# A nanobody against a bacterial L7Ae-family protein

## The starting design

The starting design was a 119-residue nanobody that lay against its target, a bacterial protein with a ribosomal L7Ae/L30e/S12e/Gadd45 domain, mainly through its CDR3 loop. All structures and binding effects described here were computed, and none was measured.

Target sequence: MDDIIRLAYKAGKLSIGRTQVMKSINRSKLIIMTYDFSSKEKFVKMFKKLGKSFLIIKKSKFQLGEVLNRDEVGIISINDENFFKLLKRRLEDDMVGCWAGSELSWDSKQ

Starting binder: QVKLQESGGGLVQPGESLTLSCAVSVRGFSRYEYGWYRQAPGKQREMVASINSDGSTEYLDSVKGRFTVSRDNTKNTVKLQMNSLKPEDTAIYYCNAGVRNGGVVLMYWGQGTQVTVSS

Predicted structure:
């Protein structure tokens, strides 16, 4: 995942931080938030109403900042369909793995 | 993967009713949240109605009391009953499936069906 995020950043296809993400929301394909991003629940509710895919990662704001060679970063947006497709495929493979196990025990808790 | 196919759109007069239907091809249909979104020309796509796996529903304020979303876990279908249609309801209506696994929410879309309410 970090590799795709870095490539999207180098390609100018990443919005970084709350202000940029909200400015680019119409172009956004996938929003990524850290587990310690403040107001996650409010943003999740808004992204659902807009029909945006999103991901909450196990990285802290500090750890995501390190991926991007920046200070703390709590939220980013992938604004490119091709980078989104690459990430989506990896996320779906993980969900299919959980789905295969969850066909026996799918976790529908959110 | 997840495949969604809408039907039931059309041209109607104000005050008339339409029923939209969404045929869903997916493993584990009952575990998804489904919804209907609409997009008018030049406007942002907006959620119209959603129905969770437990049957709980949510509606856009302007359609409350007129629109009803339902799901049939036996037939793998999602429906939107639209009553008392108004010209401002004119839009492309999209069926949506949302899947959540922990902190991941992915949205899947149908191709849309046009609803036109004559002015």
């Amino acid at each position: 995942m970090d590799d795709i995020i870095r490539l999207a950043y180098k390609a100018g296809k990443l919005s970084i931080g709350r202000t940029q993400v909200m400015k680019s929301i119409n172009r956004s394909k996938l929003i990524i938030m850290t587990y310690d991003f403040s107001s996650k629940e409010k943003f999740v509710k808004m992204f659902k109403k807009l029909g945006k895919s999103f991901l909450i990662i196990k990285k802290s704001k500090f750890q995501l900042g390190e991926v991007l060679n920046r200070d703390e970063v709590g939220i980013i947006s992938i604004n490119d369909e091709n980078f989104f497709k690459l990430l989506k495929r990896r996320l779906e493979d993980d969900m299919v793995g959980c789905w295969a196990g969850s066909e026996l025990s799918w976790d529908s808790k959110q | 993967q997840v495949k969604l196919q809408e039907s039931g759109g059309g041209l109607v007069q104000p005050g008339e009713s339409l029923t939209l239907s969404c045929a869903v091809s997916v493993r584990g249909f009952s575990r998804y949240e489904y919804g209907w979104y609409r997009q008018a020309p030049g406007k942002q796509r907006e959620m119209v109605a959603s129905i969770n796996s437990d049957g709980s529903t949510e509606y856009l304020d302007s359609v409350k009391g007129r629109f009803t979303v339902s799901r049939d876990n036996t037939k793998n279908t999602v429906k939107l009953q639209m009553n008392s249609l108004k010209p401002e309801d004119t839009a492309i209506y999209y069926c949506n499936a949302g899947v959540r696994n922990g902190g991941v929410v992915l949205m899947y879309w149908g191709q849309g069906t046009q609803v036109t309410v004559s002015s």

Numbering runs sequentially along each chain and follows no antibody scheme.

CDR3 paired backbone to backbone with the target's Phe54–Ile56 strand and rested against a helix bearing Lys88, Leu91, Glu92 and Met95. The binder's CDR1 touched target Trp99, while its framework and CDR2 met the region around target Lys48. Each design was made from, and compared with, the best one so far, called the baseline.

## The helix contact and the surrounding loops

The first design carried Y108F, and its predicted hold on the target was looser than the baseline's. Binder Tyr108, in CDR3, had rested against target Lys88 and Glu92 and hydrogen-bonded to the latter. Phenylalanine keeps the ring but lacks the hydroxyl, and the complex could no longer be placed reliably, suggesting that this bond helped anchor it.

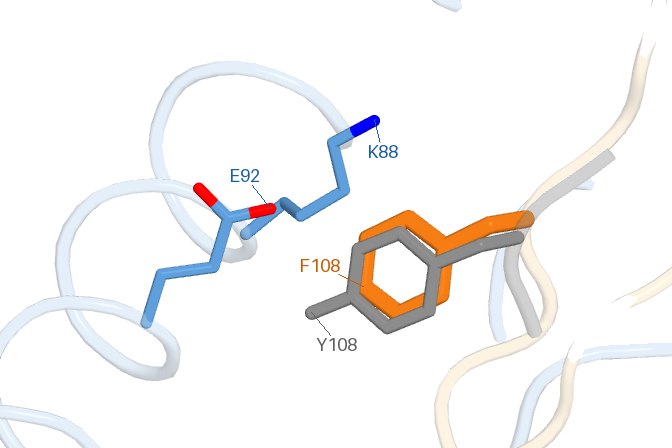
Y108F beside target Lys88 and Glu92, with the old side chain in gray, the new one in orange and target residues in blue. Here and below, any dashes link polar atoms that lie close in one sampled model; the text goes by what most predictions agree on, which may be fewer bonds.

The design combining G102A and G103Y in CDR3 was predicted to bind about equally well. Binder Ala102 reached target Lys109, where glycine had made no lasting contact. Tyr103 kept the backbone hydrogen bond to target Ile56 and added packing against Ile56 and Trp106. However, the binder shifted, losing some contact with target Met95 and Glu92 and bringing its Arg100 near the similarly charged Lys48. Gains and losses may have cancelled.

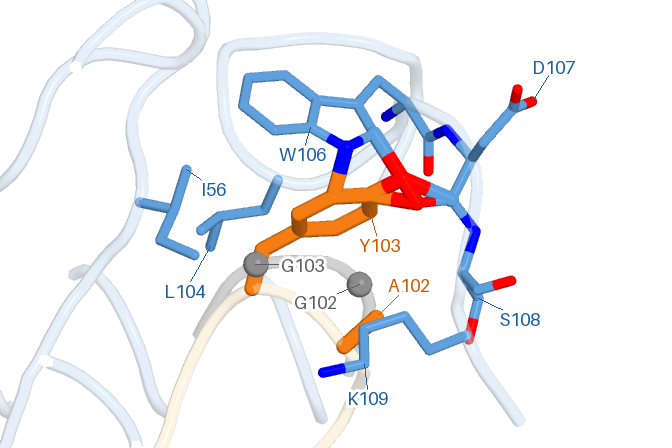
G102A and G103Y with target Ile56, Leu104 and the Trp106–Lys109 stretch.

Modelling suggested that R31P left affinity where it was. Binder Arg31, in CDR1, had leaned on target Trp99, whereas proline made no persistent contact. The arginine's contribution was apparently small.

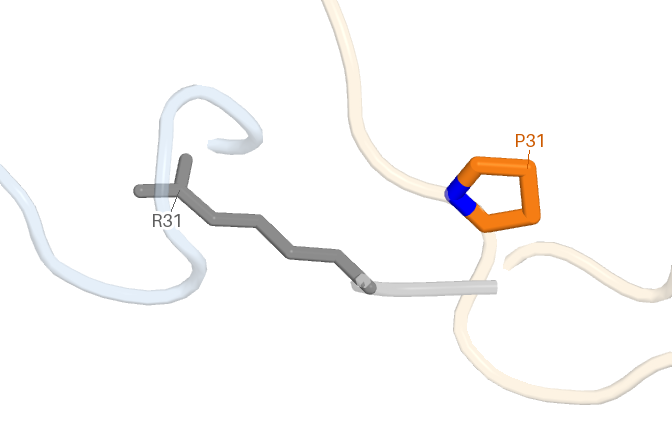
R31P, with the old binder laid onto the new pose and no target residue near enough to be drawn.

R31L, at the same position, likewise brought no change in predicted affinity. Leucine did not take over the contact with target Trp99, despite being hydrophobic, and the binder settled in a shifted position.

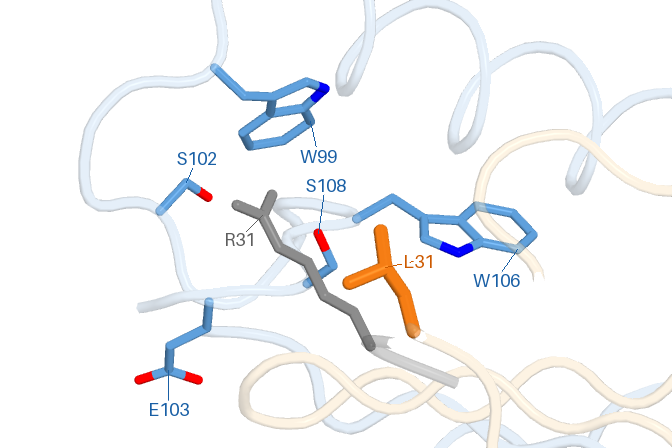
R31L with target Trp99, Ser102, Glu103, Trp106 and Ser108.

With R31E and Y108F together, the binder's computed hold was weaker. No dependable bound arrangement emerged, so the fate of the contacts with target Trp99, Lys88 and Glu92 could not be read. Y108F had done the same alone, so the charge reversal at binder position 31 need not have been responsible.

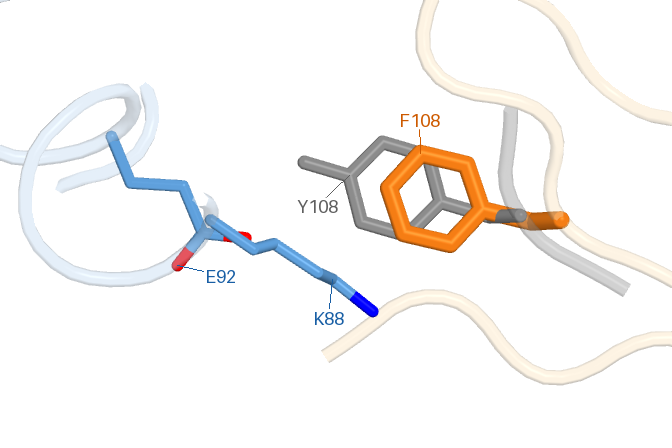
The Y108F change of this design beside target Lys88 and Glu92.

The R27Y design showed essentially unchanged binding in the prediction. Binder Arg27 had also lain against target Trp99, and tyrosine found no stable partner. Framework Met47 lost its packing against target Lys49 too. The baseline remained the starting design.

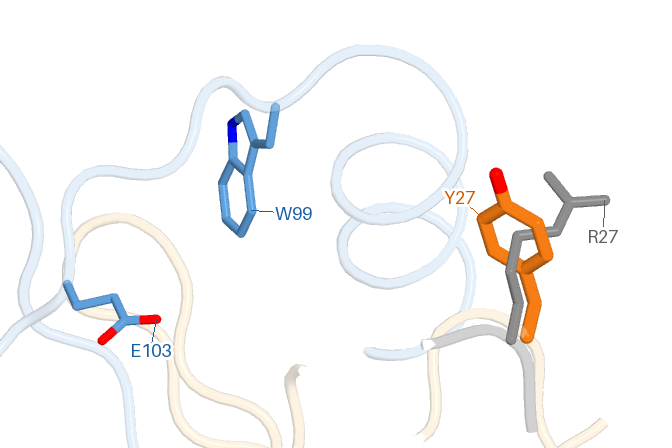
R27Y with target Trp99 and Glu103.

## CDR3 along the helix and strand

Compared with the baseline, L106G had a looser predicted grip. Binder Leu106 had nestled against Lys88, Leu91 and Met95 on the target helix, and with glycine there the binder's placement became uncertain. Removing the side chain probably both uncovered this largely hydrophobic patch and made CDR3 more flexible.

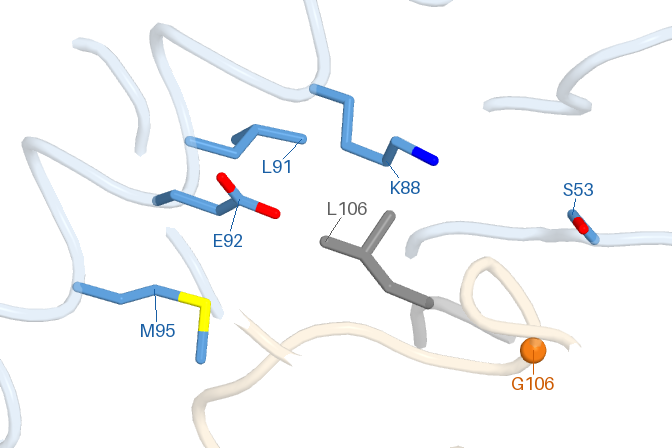
L106G with target Ser53, Lys88, Leu91, Glu92 and Met95.

The R100S design was expected to bind about as well as the baseline. Binder Arg100 had contacted target Gln110, while the shorter serine only grazed Met95, Leu104 and Trp106. The salt bridge from binder Glu58 to target Lys48 also disappeared, so neither interaction looked essential.

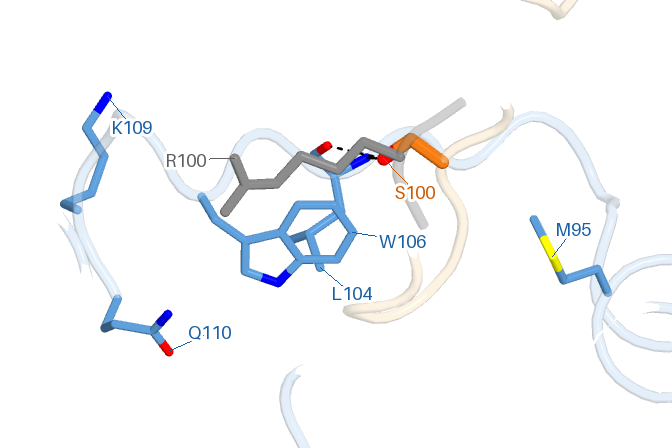
R100S with target Met95, Leu104, Trp106, Lys109 and Gln110.

The calculation put the affinity of G103D at about its previous level. Binder Asp103 preserved glycine's backbone hydrogen bond to target Ile56 and added side-chain contact with that residue. Strand pairing uses main-chain atoms, which may explain why even a charged side chain was tolerated.

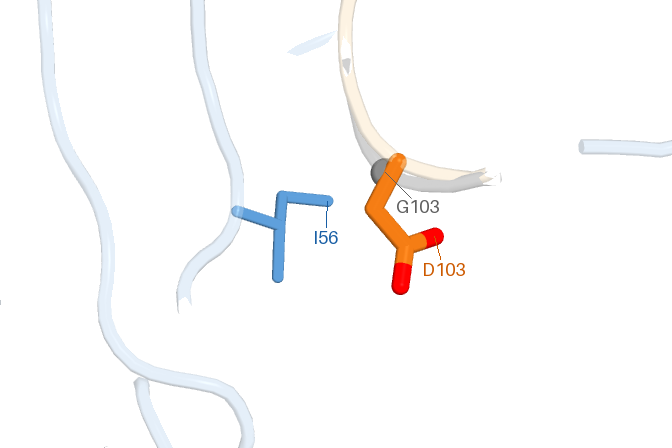
G103D beside target Ile56.

M107T produced a large gain in predicted affinity. Binder Met107 had touched target Gly51 and hydrogen-bonded through its backbone to Ser53. Threonine retained those interactions and added hydrogen bonds to the Gly51 backbone and to Ser53. Its short, hydroxyl-bearing side chain seemed better matched than methionine to this polar loop. In the framework, Tyr37 gained contact with target Leu50, while Met47 lost its backbone bond to Lys49. This design became the baseline.

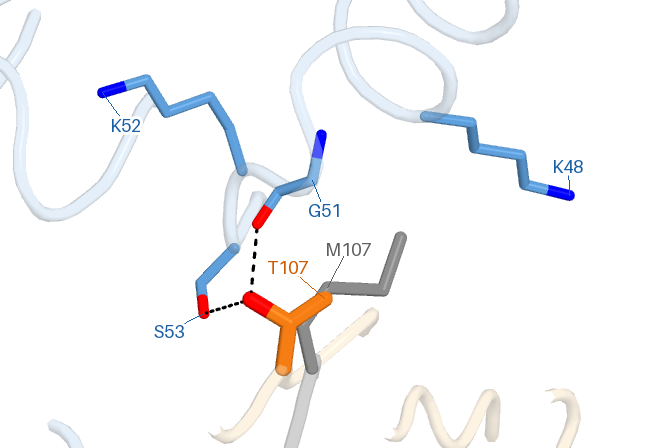
M107T with target Lys48, Gly51, Lys52 and Ser53.

With N101G and G103H added, the modelled hold was stronger. Binder Asn101 had sat against target Met95 and Cys98, whereas glycine merely brushed Met95 and Leu104. His103 kept the backbone bond to target Ile56, packed against Ile56, Leu104 and Trp106, and hydrogen-bonded to Trp106. Those contacts or the glycine's added freedom could have helped, but the design did not separate the two. Both changes were carried forward.

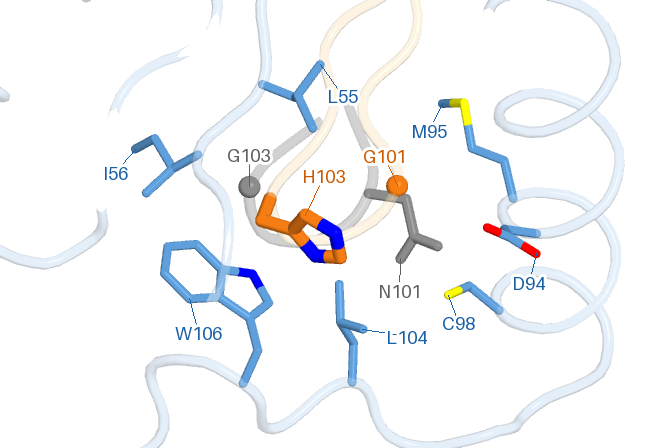
N101G and G103H with target Leu55, Ile56, Asp94, Met95, Cys98, Leu104 and Trp106.

## The strand and its hydrophobic flanks

The V104I design showed better predicted binding. Binder Ile104 met the same target residues as valine had, Leu55, Leu91 and Met95, and its extra carbon plausibly filled the space between strand and helix more snugly. Binder Leu106 also reached target Phe84, while Arg100 gained a backbone hydrogen bond to Trp99 and a salt bridge with Asp107. V104I joined the baseline.

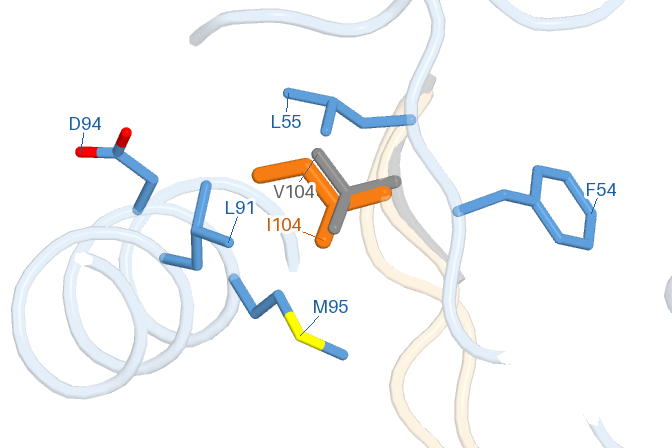
V104I with target Phe54, Leu55, Leu91, Asp94 and Met95.

Against that baseline, I104F had a far looser computed hold. Binder Phe104 still touched target Leu55, Leu91 and Met95, and Leu106 gained contact with Lys88. But binder Tyr37 lost its hydrogen bond to the target's Lys49 backbone, and binder Val99 and Arg100 lost their interactions with Trp99. The rigid ring was probably too bulky for a space that suited isoleucine, disturbing the fit elsewhere. Isoleucine stayed.

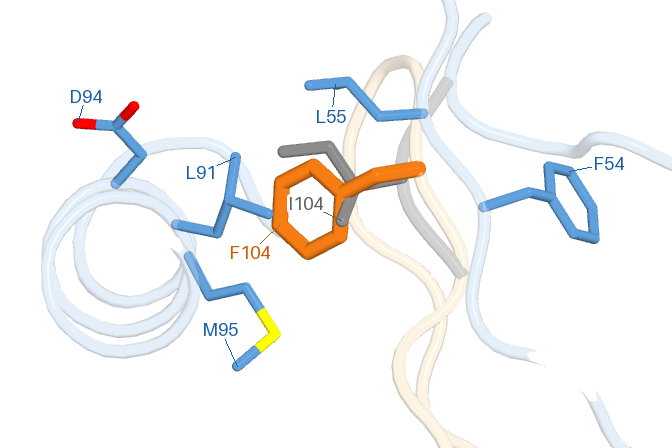
I104F with target Phe54, Leu55, Leu91, Asp94 and Met95.

The V105F design was predicted to bind better. Binder Val105 had paired with the backbone of target Phe54 and lain against that residue. Phenylalanine did both and also reached Lys48 and Trp106, so a ring seemed to suit this surface of aromatic groups and lysine's hydrocarbon stem. Binder Glu33 regained its salt bridge with target Lys48, and Met47 its packing against Lys49. Arg100 traded its bonds to target Trp99 and Asp107 for one to the Leu104 backbone. This became the baseline.

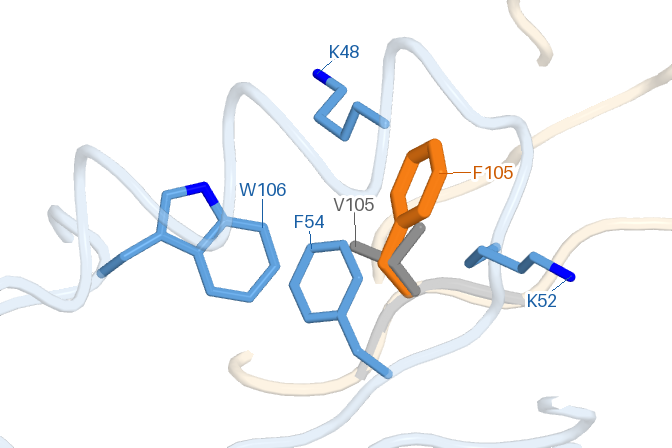
V105F with target Lys48, Lys52, Phe54 and Trp106.

Modelling indicated that G101W with F105Y lowered affinity. Binder Trp101 pressed against target Asp94, Met95 and Cys98, where glycine had hardly made contact. Tyr105 retained the interactions with target Lys48 and Phe54 but lost Trp106. Binder Arg100, His103 and Leu106 also lost their links to target Leu104, Gln110 and Phe84, respectively. The tryptophan's bulk, the tyrosine's hydroxyl or both may have disturbed the loop, and neither change was kept.

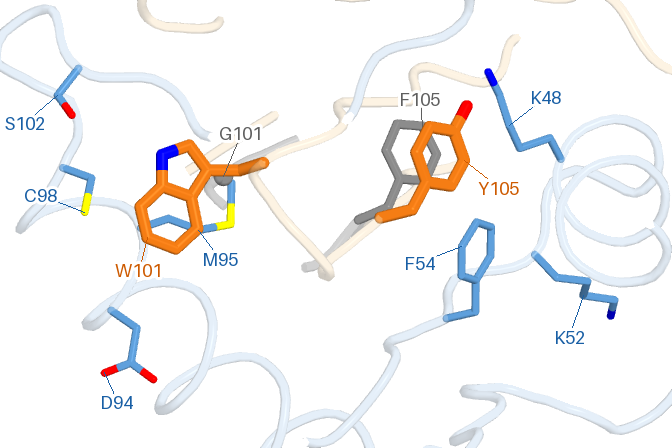
G101W and F105Y with target Lys48, Lys52, Phe54, Asp94, Met95, Cys98 and Ser102.

H103S gave no appreciable change in predicted affinity. Binder Ser103 kept the pairing and packing with target Ile56 and added a hydrogen bond to its backbone, but gave up histidine's contacts with Trp106 and Gln110. Binder Arg100 also let go of target Leu104 and Trp106, and Ile104 of Leu55. The new bond may have compensated, but in either case the histidine ring appeared dispensable here. The baseline kept His103.

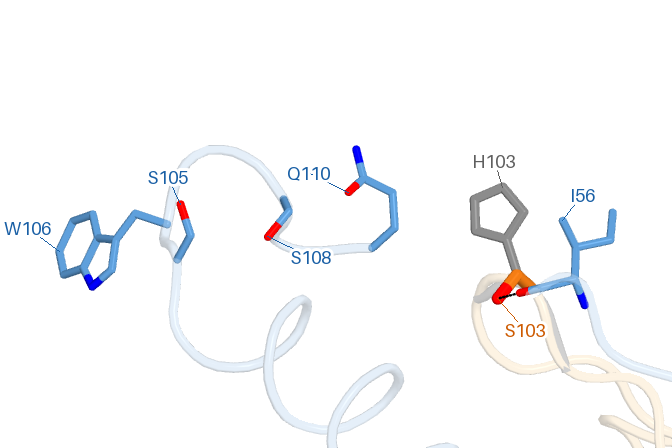
H103S with target Ile56, Ser105, Trp106, Ser108 and Gln110.

## The resulting interface

The best design overall carried N101G, G103H, V104I, V105F and M107T. It was predicted to bind far better than the starting design, with a confidently modelled interface.

Final binder: QVKLQESGGGLVQPGESLTLSCAVSVRGFSRYEYGWYRQAPGKQREMVASINSDGSTEYLDSVKGRFTVSRDNTKNTVKLQMNSLKPEDTAIYYCNAGVRGGHIFLTYWGQGTQVTVSS

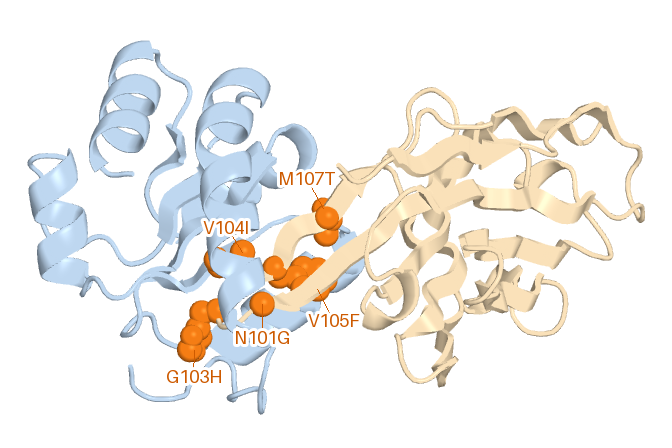
The whole final complex, with the target in pale blue, the binder in pale orange and side chains that differ from the start as orange spheres.

For this target, the predictions favored a CDR3 that paired with the Phe54–Ile56 strand and fitted the surfaces on either side. Binder positions 104 and 106 called for aliphatic side chains, isoleucine and leucine, against target Leu91 and Met95. Position 105 suited phenylalanine among target Lys48, Phe54 and Trp106. Position 107 benefited from a small hydrogen-bonding side chain, threonine, at the target's Gly51–Ser53 loop, and position 108 from a tyrosine able to bond with Glu92. Framework Tyr37 bonded to the target backbone nearby, and binder Glu33 paired with Lys48, though neither was varied.

Binder positions 27, 31, 100 and 103 tolerated substitution, with every residue tried at 103 preserving the backbone pairing. The predictions argued against phenylalanine at 104, glycine at 106, loss of the hydroxyl at 108, and the combination of Trp101 with Tyr105.